# Substitutions in a minibinder against a bacterial diguanylate cyclase

The target is a diguanylate cyclase from an unclassified bacterium, possibly a single domain of the enzyme.

Target sequence: MRICVPTSTDAGLTAPLHGHFGSAPFFTLVDEDGGNLKVIPNQHDHSQHGMCSPLSRLEGEEFDAVVVAGMGRRARQAILASGAKILLATGPTIQANLDALKAGTLNEMPGDHACEGHH

Starting binder sequence: SKSEDELAAEIKKLMREMAKSMLTPKDRKDMRDLAEMVDFSDTEKEVKMVSHMAEEVIEADGNKALEKQKKILLKLMKEFAKAIKANQ

Folding the sequences together gives this model.
Amino acid sequence: MRICVPTSTDAGLTAPLHGHFGSAPFFTLVDEDGGNLKVIPNQHDHSQHGMCSPLSRLEGEEFDAVVVAGMGRRARQAILASGAKILLATGPTIQANLDALKAGTLNEMPGDHACEGHH
Amino acid sequence: SKSEDELAAEIKKLMREMAKSMLTPKDRKDMRDLAEMVDFSDTEKEVKMVSHMAEEVIEADGNKALEKQKKILLKLMKEFAKAIKANQ
């Protein structure tokens, strides 16, 4: 299983998770055993003048799941439409979440209930 | 008033249409990529960031035929940011 994780730094397995997928400074891709680690920059700074969406930055990359602390409904729908799972992070670093994944303790993010106003 | 989903759809459609009229391949790609970022904007701050980036791309491209669409886009982005903030 290969995961994509929004991270605040390029530090690899010790990198902290970033709280929002779309604004993450980096995406870190890694296999569940910690192998084949790859860091992709995702800059949103106007001073760089170059811009790419998260999907454009991840173009050509294969992964089975995204591990996140939080994600809005539209971001979830876009990732699910790409064929990946969305797992809710349980730890502050990639390594902590890989340990949880290996232990079977990462759960899929709950479905969006924003439409529950149908009473 | 328009829902968050309706605003996002209108914004993405307008940005893709504007991209077709941009003068350089880089600006066309940058605008298309920004349109995709609308789906990944979970906070008012992120929406405002995308809005500012879109304005910068339009201004740098320099196609004067896009001035009306720029005004419409910036208004829609402002309404979208308000809609996201109201849902937090």

All structures and binding outcomes described here come from computation, not from measurement.

## Round 1: D42E

With D42E, the model finds the binder far more likely to bind. Asp42, in the loop between the binder's second and third helices, hydrogen-bonds to the backbone of target Gly72. Glutamate keeps that bond and adds one to target His20, probably thanks to its extra methylene. Elsewhere, binder Asp39 gains contact with target Arg74, while binder Glu46 loses its bond to the backbone of target Ser23. This variant becomes the working design.

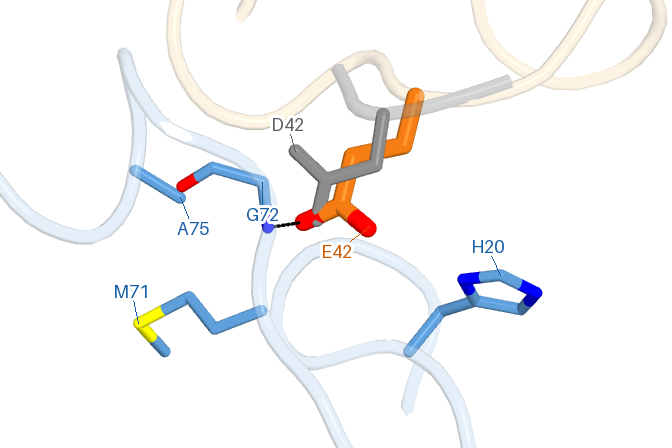
D42E, with the old side chain in gray, the new one in orange, and target His20, Met71, Gly72 and Ala75 in blue. The close-ups each come from a single predicted structure, whose polar contacts are dashed; the text goes by what most predictions agree on, which may be fewer bonds.

## Round 2: E42K

E42K ranks far worse than the working design. The model cannot place this variant reliably, so its contacts are unknown. Lysine reverses the charge and cannot accept hydrogen bonds through its side chain, which plausibly undoes the pairing with target His20. Glu42 stays.

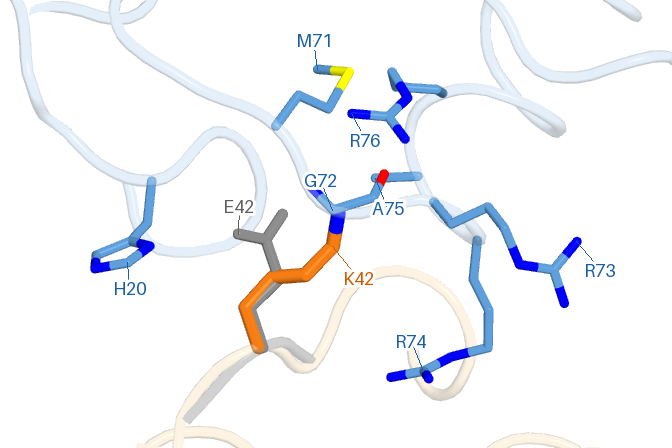
E42K overlaid on the earlier pose, near target His20 and Met71 through Arg76.

## Round 3: D33S/M37V/F80Y

Together, D33S/M37V/F80Y make binding much less likely, by the model. On the binder's second helix, Asp33 touches target Cys52 and hydrogen-bonds to Ser56, whereas serine only grazes target Met51 and Ser53. Shortening binder Met37 to valine keeps target Ser53 but trades His44 for Met51.

On the fourth helix, Tyr80 hydrogen-bonds to target Arg74, where phenylalanine simply rested. Binder Ser41 also loses a backbone bond to that arginine. No one substitution can be blamed, and none is kept.

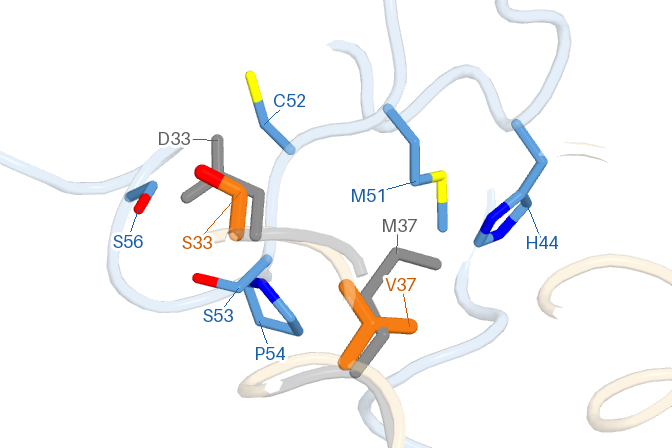
M37V and D33S beside target His44, Met51 through Pro54, and Ser56.

## Round 4: A8M

The ranking falls sharply with A8M. Ala8, on the binder's first helix, sits against target Arg74, and the methionine variant has no dependable predicted arrangement. A long side chain may not fit where a methyl group does, and the alanine remains.

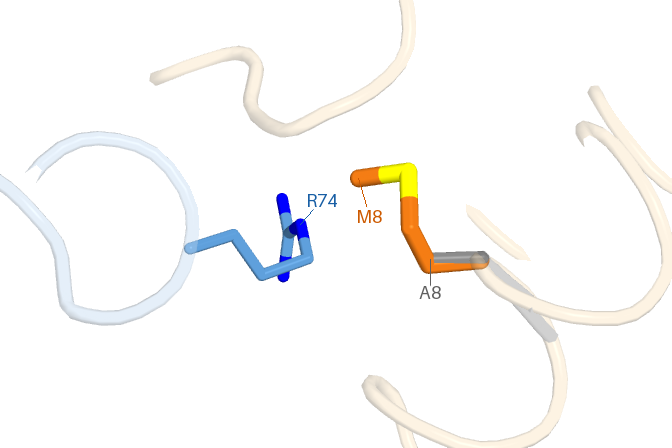
A8M superimposed on the earlier pose, next to target Arg74.

## Round 5: F80D

F80D ranks worse. Aspartate replaces the ring's contact with a salt bridge to target Arg74, but binder Glu4 and Asp5 lose their own salt bridges to that residue. New hydrogen bonds, from the binder's Glu4 and Glu36 to the target's Arg74 and Ser56 respectively, do not make up the difference. The added acid seems to compete for an arginine that already has partners, so Phe80 is retained.

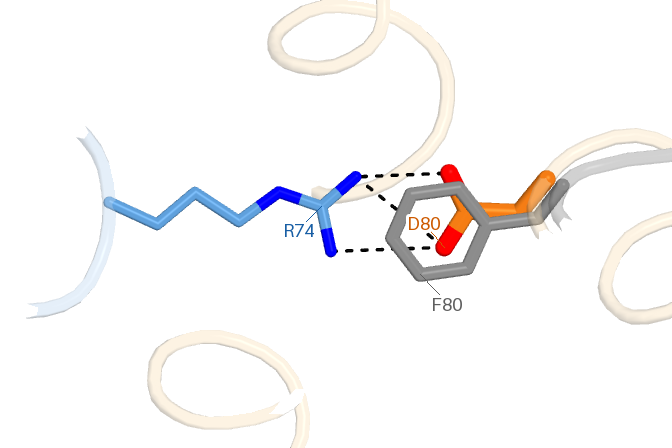
F80D alongside target Arg74.

## Round 6: H52Y

By the model, H52Y leaves the binder far less likely to bind. His52, on its third helix, lies against target His46. With tyrosine, the binder's position is too uncertain to interpret. The larger ring might crowd this spot, though no contacts confirm that. The working design is unchanged.

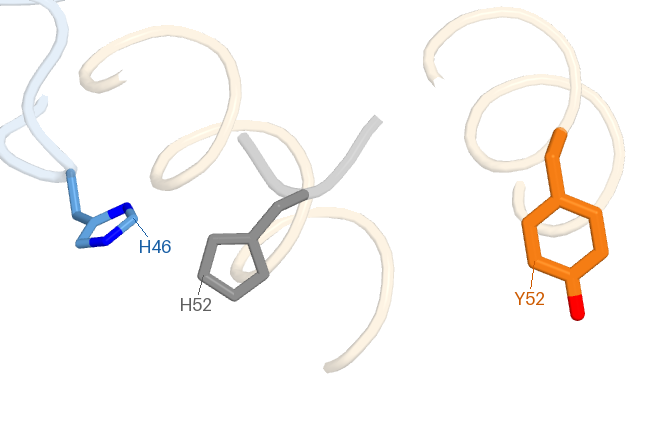
H52Y laid over the earlier pose, with target His46.

## Round 7: E42Y

E42Y produces a far worse ranking. Tyrosine leans on target Gly72 and hydrogen-bonds to the backbone of Ala75, but gives up glutamate's bonds to target His20 and Gly72. Taken with the aspartate and lysine results, this suggests that the position favors an acid long enough to reach His20. Glutamate is kept.

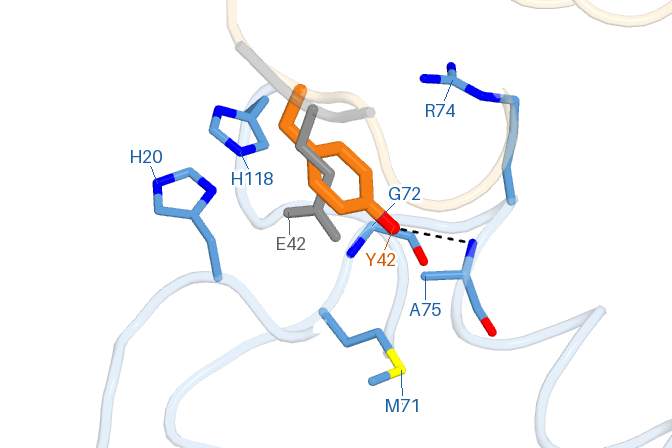
E42Y among target His20, Met71, Gly72, Arg74, Ala75 and His118.

## Round 8: E36S

The model rates E36S much less likely to bind. Glu36, on the binder's second helix, lies along target Ser53 and hydrogen-bonds to it, while serine hardly reaches it. The whole binder shifts, and its Met49 leaves target His44. Glutamate's reach appears to help hold the helix in place, and it stays.

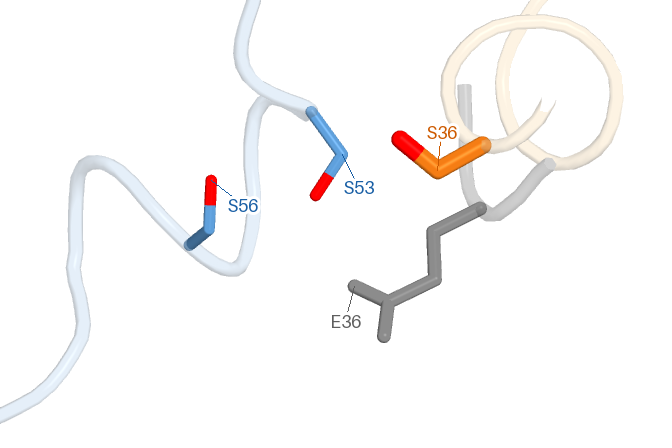
E36S with target Ser53 and Ser56.

## Round 9: D33S/D39E/E42L

D33S/D39E/E42L ranks far below the working design. Before the change, binder Asp33 bonds to target Ser56, and binder Asp39 meets target Arg74 and shares a backbone hydrogen bond with Ala75. No trustworthy complex emerges afterward. Leucine's side chain cannot form the hydrogen bonds of binder Glu42, making it a reasonable suspect, but the effects cannot be separated. The set is dropped.

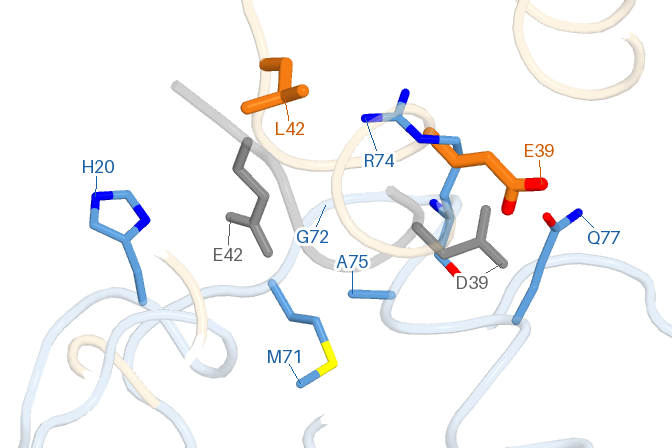
E42L and D39E overlaid on the earlier pose, near target His20, Gly72, Arg74 and Ala75.

## Round 10: E4N/F40M/E46D

Predicted binding becomes far less likely with E4N/F40M/E46D. Binder Phe40 occupies a largely hydrophobic pocket formed by target Phe21, Gly22, Pro54, Leu55, Ala75, Ala78 and Ile79. The binder's Glu4 forms a salt bridge with target Arg74, and its Glu46 hydrogen-bonds to target Ser23.

The variant removes a charge, swaps a rigid ring for a flexible chain and shortens an acid, and the model settles on no clear arrangement. Any of these could contribute, and all are discarded.

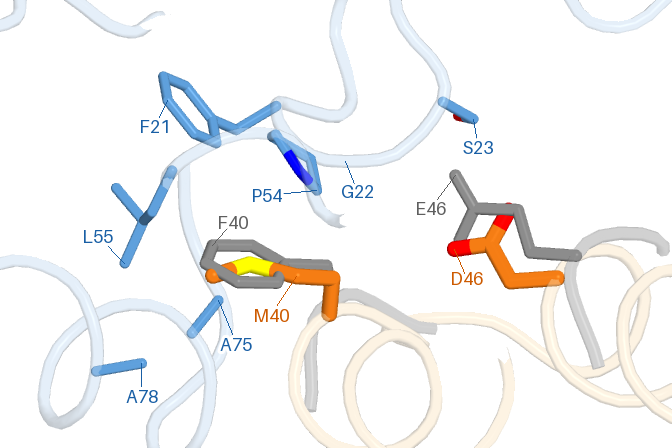
F40M and E46D with target Phe21, Gly22, Ser23, Pro54, Leu55, Ala75 and Ala78.

## Round 11: D5N/K29R/I84L

The combination D5N/K29R/I84L ranks worse. Asp5, on the binder's first helix, forms salt bridges with target Arg73 and Arg74, while neutral asparagine offers only a hydrogen bond to Arg74. The binder's Lys29 and Ile84 just brush target Cys52 and Arg74, respectively, and their replacements make no consistent contact. The lost charge is the likeliest cause, though it is not tested alone. Nothing carries forward.

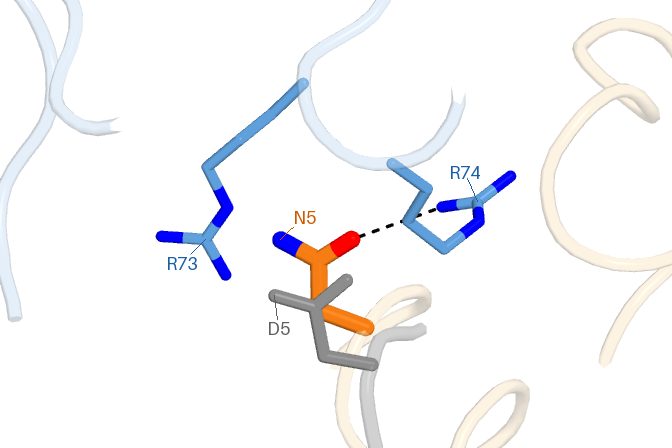
D5N facing target Arg73 and Arg74.

## Round 12: D39N/S41A/M49E

D39N/S41A/M49E makes the binder more likely to bind, by the model. Binder Asn39 preserves the contact with target Arg74 and the backbone bond to Ala75. Binder Ala41 likewise keeps a backbone bond to target Arg74, which needs no serine hydroxyl. On the third helix, Glu49 gives up methionine's contact with target His44.

Elsewhere, the binder's Asp30 and Ala60 now meet target His49, and its Glu36 reaches target Leu55. A subtly better fit may explain the gain, but no single substitution can take credit. All three join the working design.

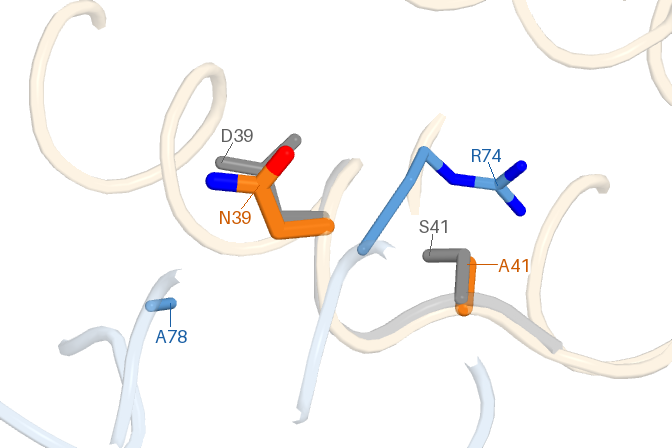
D39N and S41A near target Arg74 and Ala78.

## Round 13: E46Y

E46Y ranks much worse. Glu46, on the binder's third helix, nestles against target His20 and Ser23 and hydrogen-bonds to the serine. The model finds no convincing placement for the tyrosine variant. A bulky, uncharged ring may be a poor match for this polar spot, and Glu46 remains.

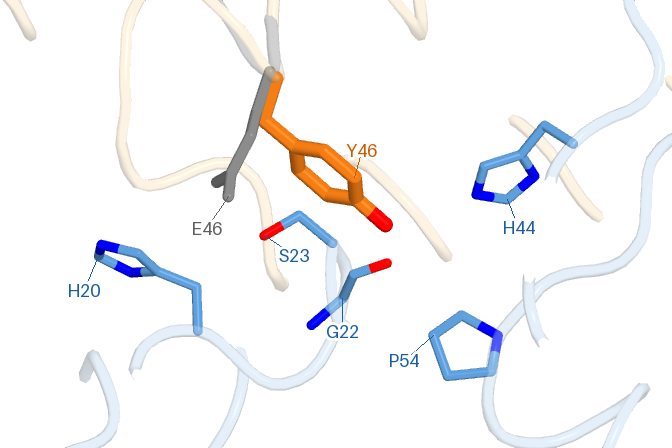
E46Y superimposed on the earlier pose, with target His20, Gly22, Ser23, His44 and Pro54.

## Round 14: K26Q/E36N/N39E

With K26Q/E36N/N39E, all on the binder's second helix, the model judges binding far less likely. Gln26 only skims target His49, which lysine lay against. Asn36 loses glutamate's hydrogen bond to target Ser53 and its contact with Leu55. Glu39 keeps the backbone bond to target Ala75 but leaves Arg74.

The shortening at position 36 echoes E36S, although the other substitutions may share responsibility. None is adopted.

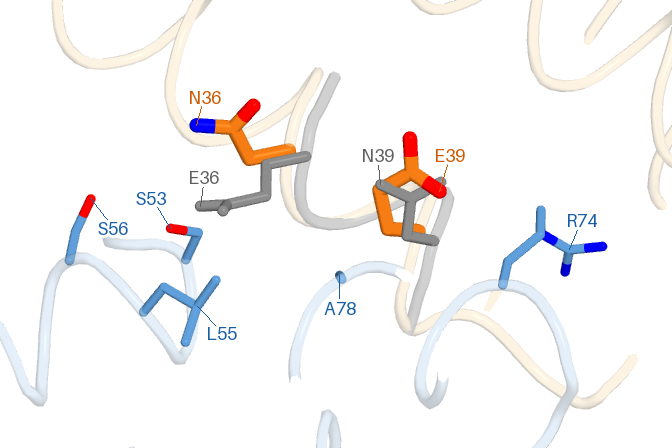
N39E and E36N with target Ser53, Leu55, Ser56, Arg74 and Ala78.

## Round 15: D27H

D27H leaves the ranking essentially unchanged. Asp27, on the binder's second helix, hydrogen-bonds to target His49, whereas histidine finds no lasting partner. Binder Asp30 and Ala60 also part from target His49, while binder Asp33 gains target Met51. These His49 contacts appear dispensable, but without an improvement the working design keeps Asp27.

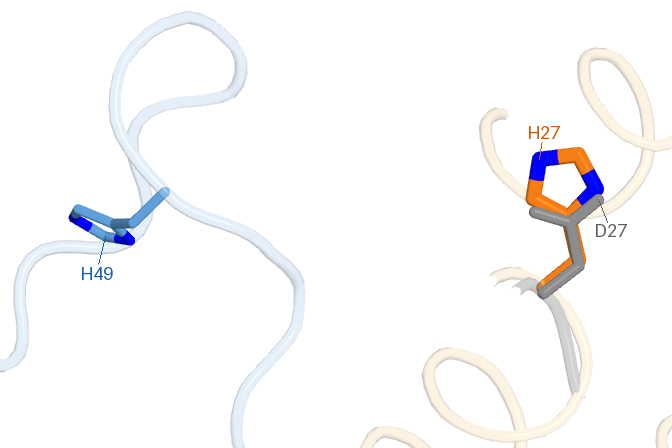
D27H beside target His49.

## Round 16: D33L

A worse ranking follows from D33L. Binder Asp33 touches target Cys52 and Ser53 and hydrogen-bonds to Ser56, and leucine exchanges all of this for contact with Met51. Binder Asp30 and Ala60 again leave target His49, but that was tolerated with D27H. The missing polar contacts are therefore the more likely explanation, and Asp33 is retained.

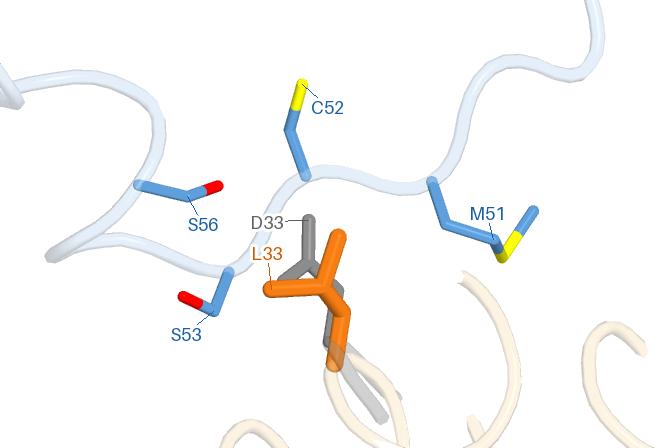
D33L with target Met51, Cys52, Ser53 and Ser56.

## Round 17: T43D

By the model, T43D is more likely to bind. Thr43, in the same binder loop as Glu42, makes only glancing contact with target His20. Aspartate settles against that histidine and binder Glu42 presses against it too, although Glu42's hydrogen bond to it is absent from the resulting structure. A closer, more acidic surround may suit the imidazole ring. The substitution is kept.

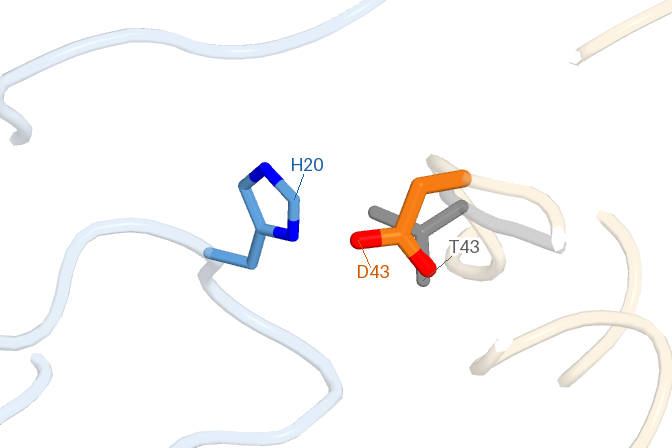
T43D next to target His20.

## The final design

The best design overall carries D39N/S41A/D42E/T43D/M49E. It ranks far better than the starting binder, and its interface is predicted with confidence.

Final binder sequence: SKSEDELAAEIKKLMREMAKSMLTPKDRKDMRDLAEMVNFAEDEKEVKEVSHMAEEVIEADGNKALEKQKKILLKLMKEFAKAIKANQ

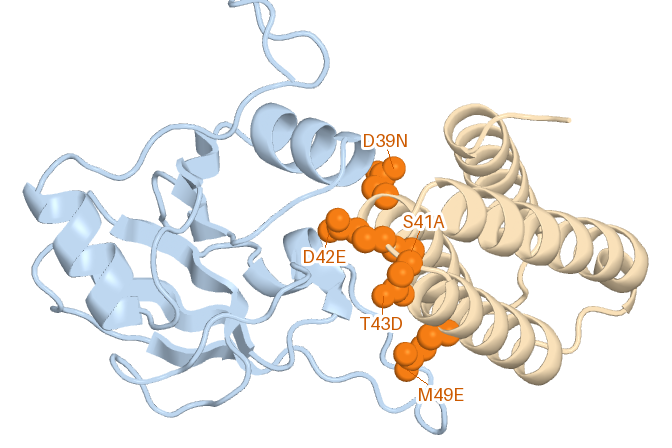
The final complex, with the target in pale blue, the binder in pale orange and side chains that differ from the start as orange spheres.

## What this target wants from a binder

The predictions favor acidic side chains around target His20 and Ser23: glutamate at binder positions 42 and 46, and aspartate at 43. Lysine at 42 and tyrosine at 42 or 46 fare very poorly.

Binder Phe40 fills the hydrophobic pocket, suggesting a need for a large nonpolar side chain, though it is never changed alone. The binder's Leu34, Met37, Met53 and Val57 supply further nonpolar contact around target His44 and Met51. Beside target Ser53 and Ser56, the model prefers the binder's long Glu36 and polar Asp33.

Target Arg73 and Arg74 pair with acids on the binder's first helix, Glu4 and Asp5. Around Arg74, the predictions also favor a small residue at binder position 8 and phenylalanine over aspartate at 80, while binder positions 39 and 41 hydrogen-bond through their backbones.

The changes to avoid, by the model, are added bulk at binder positions 8 and 52, a short side chain at 36, leucine at 33, and new contacts that come at the expense of established salt bridges or hydrogen bonds at these sites.